Designing an antibody against the acyl carrier protein AcpXL

Our target is the acyl carrier protein AcpXL from Alphaproteobacteria, with this sequence: MENIEEKVLELVRKQTGIDPKQITPNRKFEDLNLDSVAIVELVFSLEETFDISIPFEGLDESEIKKHFYNVSSLADHIKDLLQKNA

We start from this antibody Fv, numbered sequentially along each chain: VH: QVQLVESGGGLVKPGGSLRLSCAASGFTIKGFMASWVRQAPGKGLEWVGRIFSKAYYYTTDYAAPVKGRFTFSRDDSKNTLYLQMSSLKTEDTALYYCTTGDVSKKKSRGRLEYWGQGTLVTVSS VL: DIQMTQSPSSLSASVGDRVTITCRASQSIDNKLNWYQQKPGKAPKFLIYAADNLGGGVPSRFRGSGSGTDFTLTISSLQPEDFATYYCQQFDSSPWTFGQGTKVEIK

A model of the two together, with the target as the first chain:
């Protein structure tokens, strides 16, 4: 199985169109000017790639920012979701 | 039987407006992303955009030629999708299809499995 | 935007022929390519998901292959109902784009 963080990094680089050098595991998403379509597309791509459901509806802004802070935090969230289904 | 039926097409002058509807039956549209695709007479297929489900806050994504002029919406309680068109141009003349993915399988974001038969929009002086 | 170029634009073939249609993407799209069939006056019909996965109810004579930038739709033995226009479509990135179509006509 591919490294989860590496796969998330790949998808973020693809969905944003930002220079891949600007996207690292610790780079804050808020510093990348991601719009809502890019974020939703990323979530949809992650759900398809990992065959999981990423709860998005009903989250307030602070919960979304926690999980979508950077690639590392998003990868940790995906790891947690995968473990719940094990 | 899964079915999508578009309606609301017609003849309209440049600068005009028109509202298309897409009624779904045989499944519940609520959980699914949907797309609009158009086909000018004698031409190929052109993606117009998409509307995500409630789980993704009904987020919309538009092709550049229609952005700012077309608005997608949906009423999940009526199992219906909508396309509001404004500032119509002659190049918007096309048969407009609504389409959605595989309603019986796990999510596939790129799949356009079910199609309506289309509704014709003609924009002419 | 990712441009999708189909080849040939049209072809003539007889029932029983092996038909090959190609689709080229302007950049790598991994396997994120679908194929559709459209008969005159009808809506497109979904054929193949993600390069090589047949849609439900699609005859096994249809086969998709390829990855990256080069993709192929093959009909192993053309049937009378297969005379139609075929489209590829990438779903790798927005905007989703279609090839210009390949018309398969009876010889």
């Amino acid at each position: 199985m591919e490294n989860i963080e590496e796969k998330v990094l790949e998808l973020v680089r693809k969905q944003t169109g930002i220079d891949p050098k600007q996207i690292t595991p610790n780079r804050k998403f808020e510093d990348l000017n991601l719009d809502s379509v890019a974020i939703v597309e990323l979530v949809f791509s992650l759900e398809e790639t990992f065959d999981i459901s990423i709860p998005f509806e009903g989250l307030d802004e602070s919960e979304i920012k926690k999980h979508f802070y950077n690639v590392s935090s998003l990868a940790d969230h995906i790891k947690d979701l995968l473990q719940k289904n094990a | 039987q899964v079915q999508l039926v578009e309606s609301g097409g017609g003849l309209v002058k440049p600068g005009g407006s028109l509202r298309l509807s897409c009624a779904a039956s045989g499944f519940t549209i609520k959980g699914f992303m949907a797309s609009w695709v158009r086909q000018a007479p004698g031409k190929g297929l052109e993606w117009v955009g998409r509307i995500f489900s409630k789980a993704y806050y009904y987020t919309t994504d538009y092709a550049a030629p229609v952005k700012g002029r077309f608005t997608f919406s949906r009423d999940d309680s009526k199992n219906t999708l909508y396309l509001q068109m404004s500032s119509l141009k002659t190049e918007d003349t096309a048969l407009y299809y609504c389409t959605t993915g595989d309603v019986s399988k796990k999510k596939s974001r790129g799949r356009l499995e079910y199609w309506g038969q289309g509704t014709l929009v003609t924009v002419s002086s | 935007d990712i441009q999708m170029t189909q080849s040939p634009s049209s072809l003539s073939a007889s029932v029983g022929d092996r038909v090959t249609i190609t689709c080229r993407a302007s950049q790598s799209i991994d396997n994120k390519l679908n194929w559709y069939q459209q008969k005159p006056g009808k809506a497109p019909k979904f054929l193949i998901y993600a390069a090589d996965n047949l849609g439900g109810g699609v005859p096994s004579r249809f086969r998709g292959s390829g990855s990256g930038t080069d993709f192929t739709l093959t009909i192993s033995s053309l049937q009378p109902e297969d005379f139609a226009t075929y489209y590829c479509q990438q779903f790798d990135s927005s905007p989703w784009t279609f090839g210009q179509g390949t018309k398969v006509e009876i010889k």

Every structure and effect here comes from computational prediction of the binding interface, and none is measured.

Trial 1 makes two mutations, VH K107P in CDR-H3 and VL D92Y in CDR-L3, and our model estimates that they diminish binding. In the parent, VL D92 forms a salt bridge with target K14, while VH K107 only grazes target E47 and E48. Tyrosine cannot supply that negative charge, and proline removes a positive charge and constrains the loop. The variant cannot be placed reliably on the target, so we cannot apportion the blame. We keep the starting design.

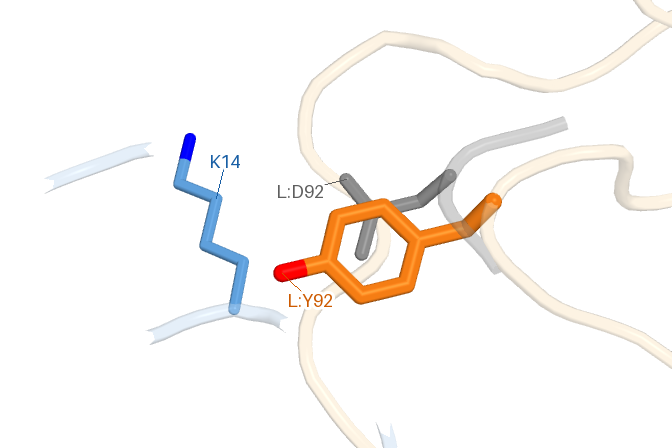
VL D92Y beside target K14, with the old side chain in gray, the new one in orange and the target in blue. The close-ups each come from a single predicted structure, whose polar contacts are dashed; some don't hold up in repeat predictions, and the text doesn't count them.

As for trial 2, VH K54N in CDR-H2, the binder is predicted to end up binding about as well as before. The lysine just brushes target E57, and the asparagine has no lasting partner. Elsewhere, VL K32 gains a salt bridge to target E48, while VL D92 loses its bridge to target K14 and VH Y56 its hydrogen bond to target E47. These shifts may roughly cancel. The parent stays.

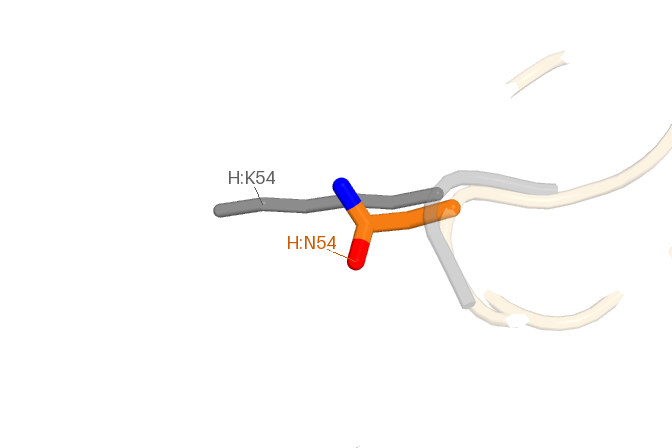
VH K54N, with the old binder laid onto the new pose and no target residue near enough to draw.

Trial 3 combines VH A55L and Y56G, both in CDR-H2. Against the parent, this is predicted to leave a far poorer binder. VH A55 has only a glancing contact with target F56 and E57, but VH Y56 lies against V40, V43 and F44 on a target helix and hydrogen bonds to E47. Glycine offers no side chain to cover that hydrophobic patch. The missing ring is a plausible cause, though two residues change and no dependable pose emerges. We discard the pair.

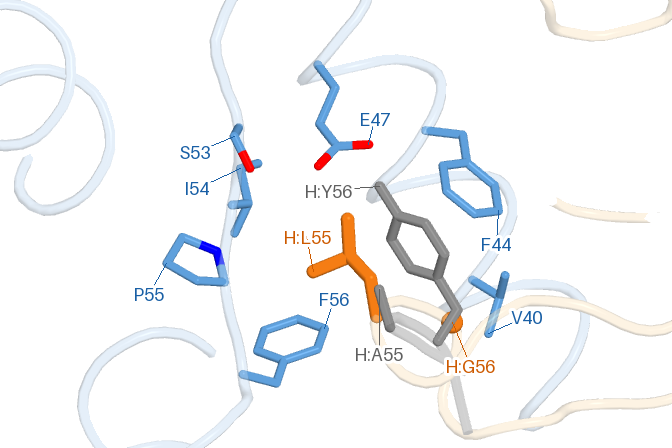
VH Y56G and A55L, with target V40, F44, E47 and S53 through F56.

In trial 4, the mutations are VH A55L and Y56P, and predicted binding is much weaker. Proline does have a nonpolar ring, but it folds back onto the backbone, so it is unlikely to match the tyrosine's reach toward target F44 and E47. It may also distort the loop. Again there is no trustworthy pose to inspect, and the parent stands.

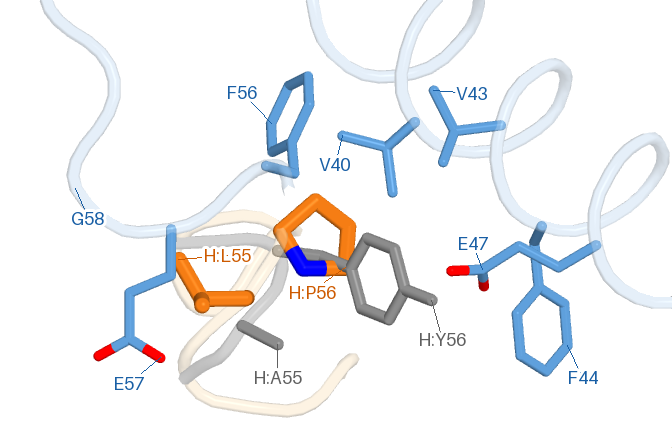
VH Y56P and A55L, laid onto the earlier design's pose, with target V40, V43, F44, E47 and F56 through G58.

Trial 5 is VH V103I in CDR-H3, and our model estimates that it boosts binding. The valine has no consistent contact with the target, whereas isoleucine, one carbon larger, reaches target F44. Covering more of that aromatic ring is a reasonable explanation, but the surroundings also adjust. VH K106 now meets target E47 and hydrogen bonds to the backbone of I52, and VH A55 settles against target E57. Notice that VH Y56 loses its hydrogen bond to target E47, yet the design improves. This becomes the parent.

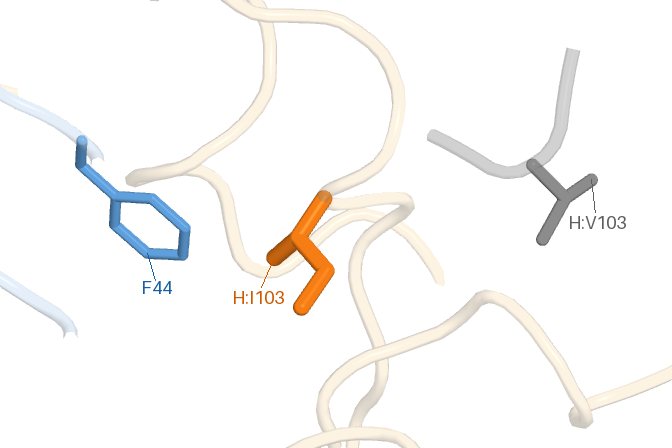
VH V103I and target F44, with the old binder laid onto the new pose.

With trial 6, VH A55L alone, the binder ends up with about the same predicted binding. Alanine and leucine both rest against target E57, so the extra bulk finds no new partner, and the salt bridge from VL D92 to target K14 drops out. Since leucine is tolerated here, the setbacks in trials 3 and 4 probably come from replacing VH Y56. We keep the alanine.

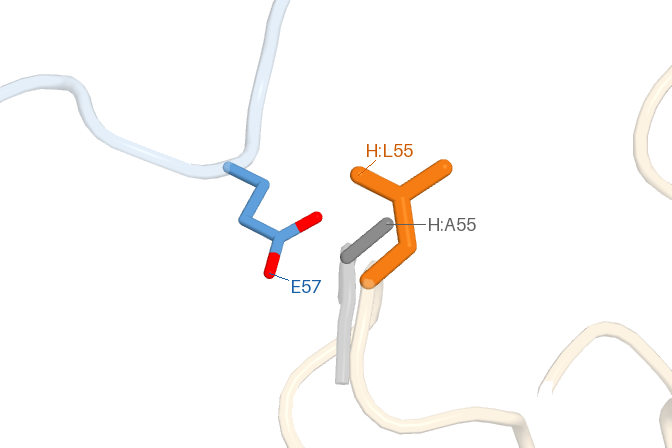
VH A55L next to target E57.

Trial 7 introduces VH R109L in CDR-H3, which is predicted to make a poorer binder than the parent. The arginine does two jobs, leaning on target F44 and forming a salt bridge with E47. Leucine manages only the first. VH Y56 regains its hydrogen bond to target E47, but that apparently does not compensate. With acidic residues so close to the phenylalanine, this position seems to want a positive tip as well as a carbon chain. The arginine stays.

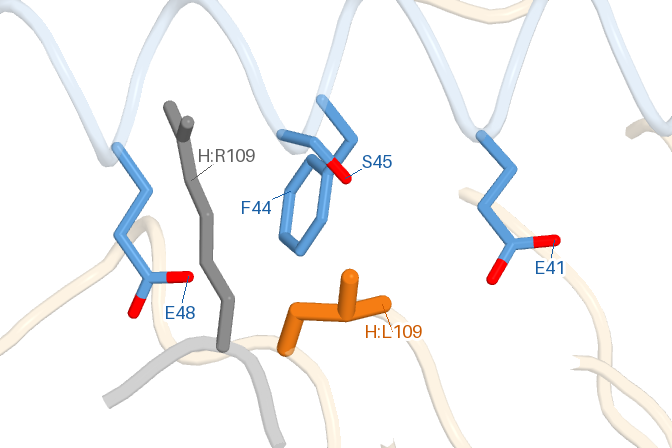
VH R109L with target E41, F44, S45 and E48, the old binder laid onto the new pose.

Trial 8 brings VH R50K and A55K into CDR-H2, and binding is computed to be stronger. At VH 50, lysine preserves the arginine's salt bridge to target E41. At VH 55, where alanine touches only target E57, lysine forms a salt bridge with E47, hydrogen bonds to S53 and the backbone of I54, and lies along F56 and E57. Its long, flexible chain suits this polar site between helix and loop. VH Y56 also engages target E47 again, while VH K106 loses its bridge to target D51. The contacts point to VH K55, but this trial cannot separate the two mutations. Both go into the new parent.

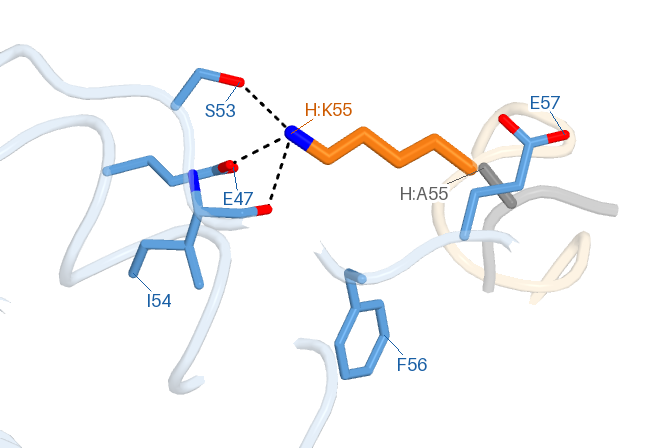
VH A55K among target E47, S53, I54, F56 and E57.

In trial 9 we have VH Y56I, and our model estimates that it sharply diminishes binding. Isoleucine still touches target V40 and F44, but it gives up the tyrosine's packing and hydrogen bond with E47. Next door, VH K55 loses its bonds to target E47 and S53, and new salt bridges from CDR-H3 do not rescue the design. Hydrophobic character alone seems insufficient. The long, flat ring probably both covers the patch and helps position its neighbor. We retain the tyrosine.

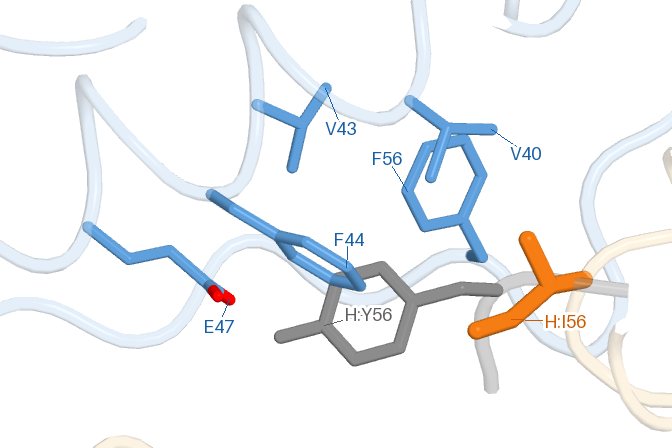
VH Y56I with target V40, V43, F44, E47 and F56.

As for trial 10, VH F52L in CDR-H2 together with VH I103V, the binder is expected to bind about as well as before. The phenylalanine spans target V40, E41 and F44, while leucine keeps only F44. Valine at VH 103 now reaches target F44 too, so isoleucine is not essential for that contact in this setting. VH R109 gains a salt bridge to target E47, which may offset the lost packing. The parent is unchanged.

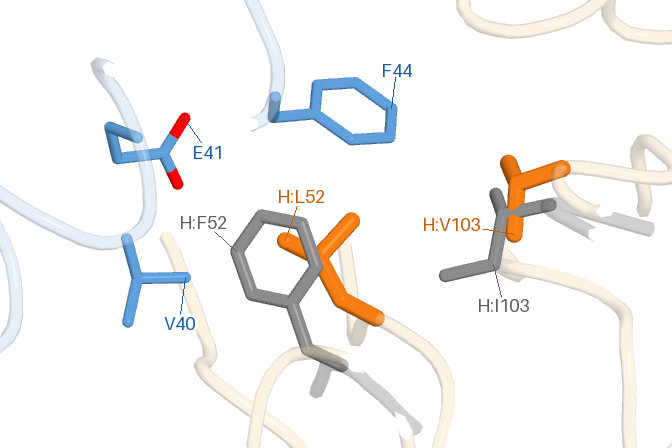
VH F52L and I103V with target V40, E41 and F44.

Trial 11 is VH K55L, and against the parent it is predicted to leave a far poorer binder. Leucine keeps the contact with target E57 but cannot make the salt bridge to E47 or the hydrogen bonds to S53 and I54. This single change isolates the lysine's value in the parent. It also fits trial 6: leucine costs little in place of alanine, which has no polar bonds to lose, and a great deal in place of lysine. We keep VH K55.

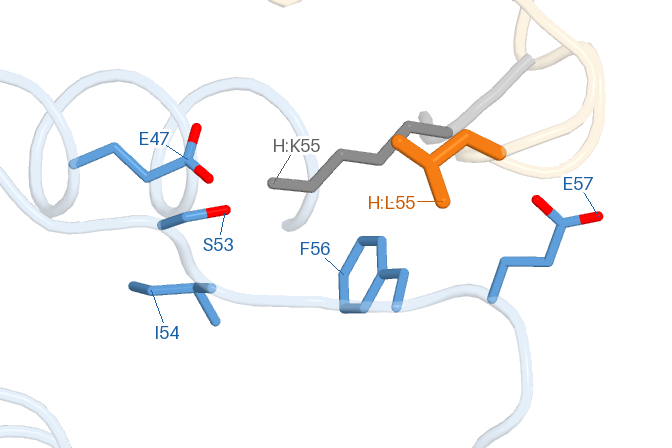
VH K55L with target E47, S53, I54, F56 and E57.

After trial 12, which pairs VH K30T in CDR-H1 with VH R109K, predicted binding is stronger. Neither residue at VH 30 holds a contact with the target. In this parent, VH R109 rests on target F44 and E47 and hydrogen bonds to the backbone of E47 and I52. Lysine trades those hydrogen bonds for a salt bridge with E47, stays on F44 and adds contact with E48. Unlike the leucine of trial 7, it keeps the charge, and its slimmer tip may fit better. Still, we cannot exclude an indirect contribution from VH T30. Both mutations are carried forward.

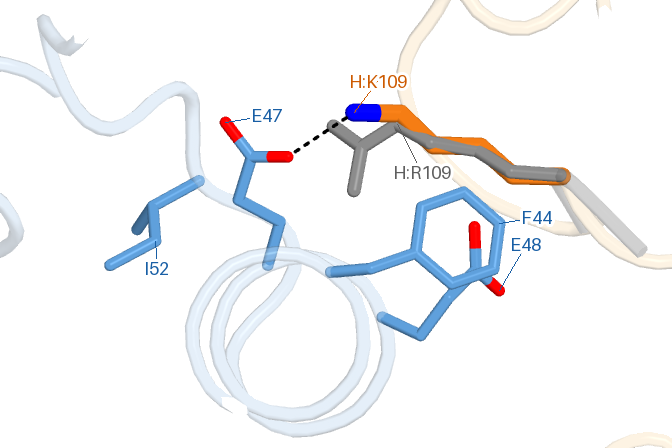
VH R109K with target F44, E47, E48 and I52.

Trial 13 combines VH K107N with VL S94K in CDR-L3, and our model estimates that the pair diminishes binding. VH K107 now lies against target D51 and makes a backbone hydrogen bond with it. Asparagine still hydrogen bonds to D51 but loses the packing and the charge. VL S94 skims target T16 and E41, and its replacement merely skims V37 and E41, forming no salt bridge. VL K32 also loses a hydrogen bond to target S45. Either mutation could be responsible, and we adopt neither.

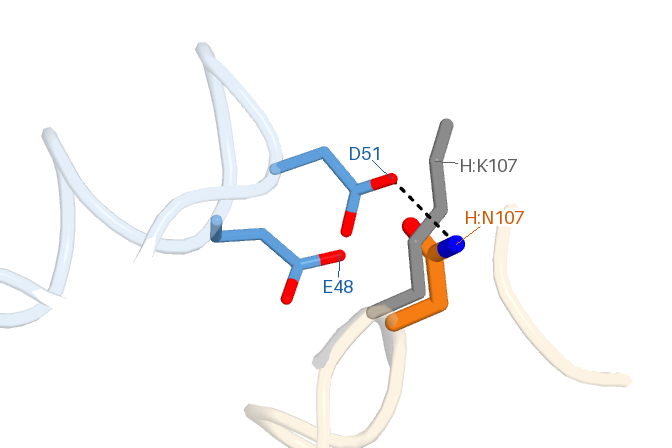
VH K107N with target E48 and D51.

As for trial 14, VH F52T with VH I103V, the binder is predicted to end up binding worse. Valine again holds on to target F44. But the small, polar threonine scarcely reaches F44 and abandons the phenylalanine's contacts with target V40 and E41, and VH T59 slips off target V37. Trial 10 tolerates the same valine alongside leucine, albeit in an earlier parent, so the likely lesson is that VH 52 needs hydrophobic bulk. The parent stays.

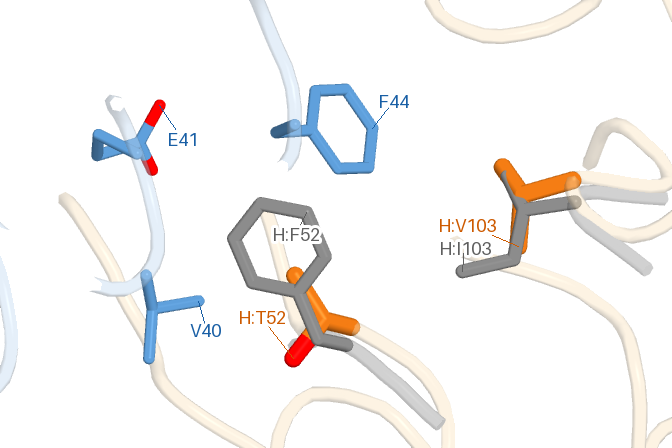
VH F52T and I103V with target V40, E41 and F44.

Trial 15 is VH K107P alone, which is predicted to leave a poorer binder than the parent. Proline loses both the packing and the backbone hydrogen bond with target D51, and only grazes E48. Other contacts shift too: VH I103 leaves target F44 and VH K55 loses its bond to target I54, although VH S108 and K109 gain hydrogen bonds to target E48 and S45. Proline may be reshaping the loop as well as removing a charge, and it could have contributed in trial 1. We keep the lysine.

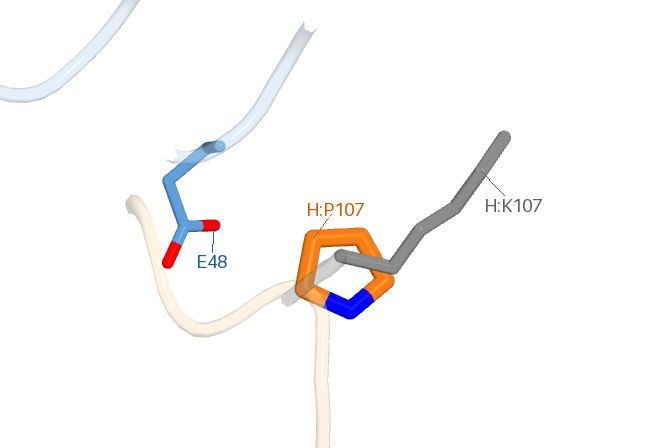
VH K107P near target E48, with the old binder laid onto the new pose.

The best design overall comes from trial 12. It carries VH K30T, R50K, A55K, V103I and R109K, with VL unchanged, and is predicted to bind far better than the start, with moderate confidence in the modelled interface.

Here is its sequence: VH: QVQLVESGGGLVKPGGSLRLSCAASGFTITGFMASWVRQAPGKGLEWVGKIFSKKYYYTTDYAAPVKGRFTFSRDDSKNTLYLQMSSLKTEDTALYYCTTGDISKKKSKGRLEYWGQGTLVTVSS VL: DIQMTQSPSSLSASVGDRVTITCRASQSIDNKLNWYQQKPGKAPKFLIYAADNLGGGVPSRFRGSGSGTDFTLTISSLQPEDFATYYCQQFDSSPWTFGQGTKVEIK

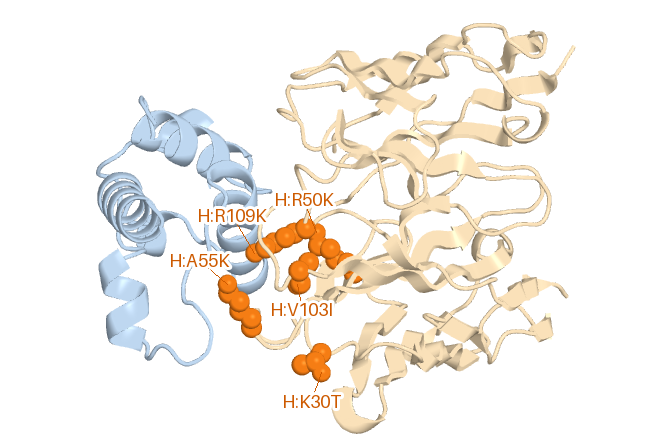
The whole final complex, with the target in pale blue, the binder in pale orange and side chains that differ from the start as orange spheres.

So what does this target want? The predictions favor covering target V40 and F44 with a tyrosine at VH 56, a bulky hydrophobic residue at VH 52, and a branched one at VH 103, where isoleucine helps but valine can serve. Around that patch, they favor long, positive side chains: lysines at VH 55 and 109 for target E47, lysine or arginine at VH 50 for target E41, and lysine at VH 107 beside target D51. VL adds polar contacts, including D92 with target K14, though their individual value is not isolated.

The predictions argue against replacing VH Y56 with a smaller, nonaromatic residue, swapping the positive charge at VH 55 or 109 for leucine, making VH 52 small and polar, or putting proline at VH 107. What they favor is a well-covered hydrophobic center, with positive charges placed where they can actually reach its acidic rim.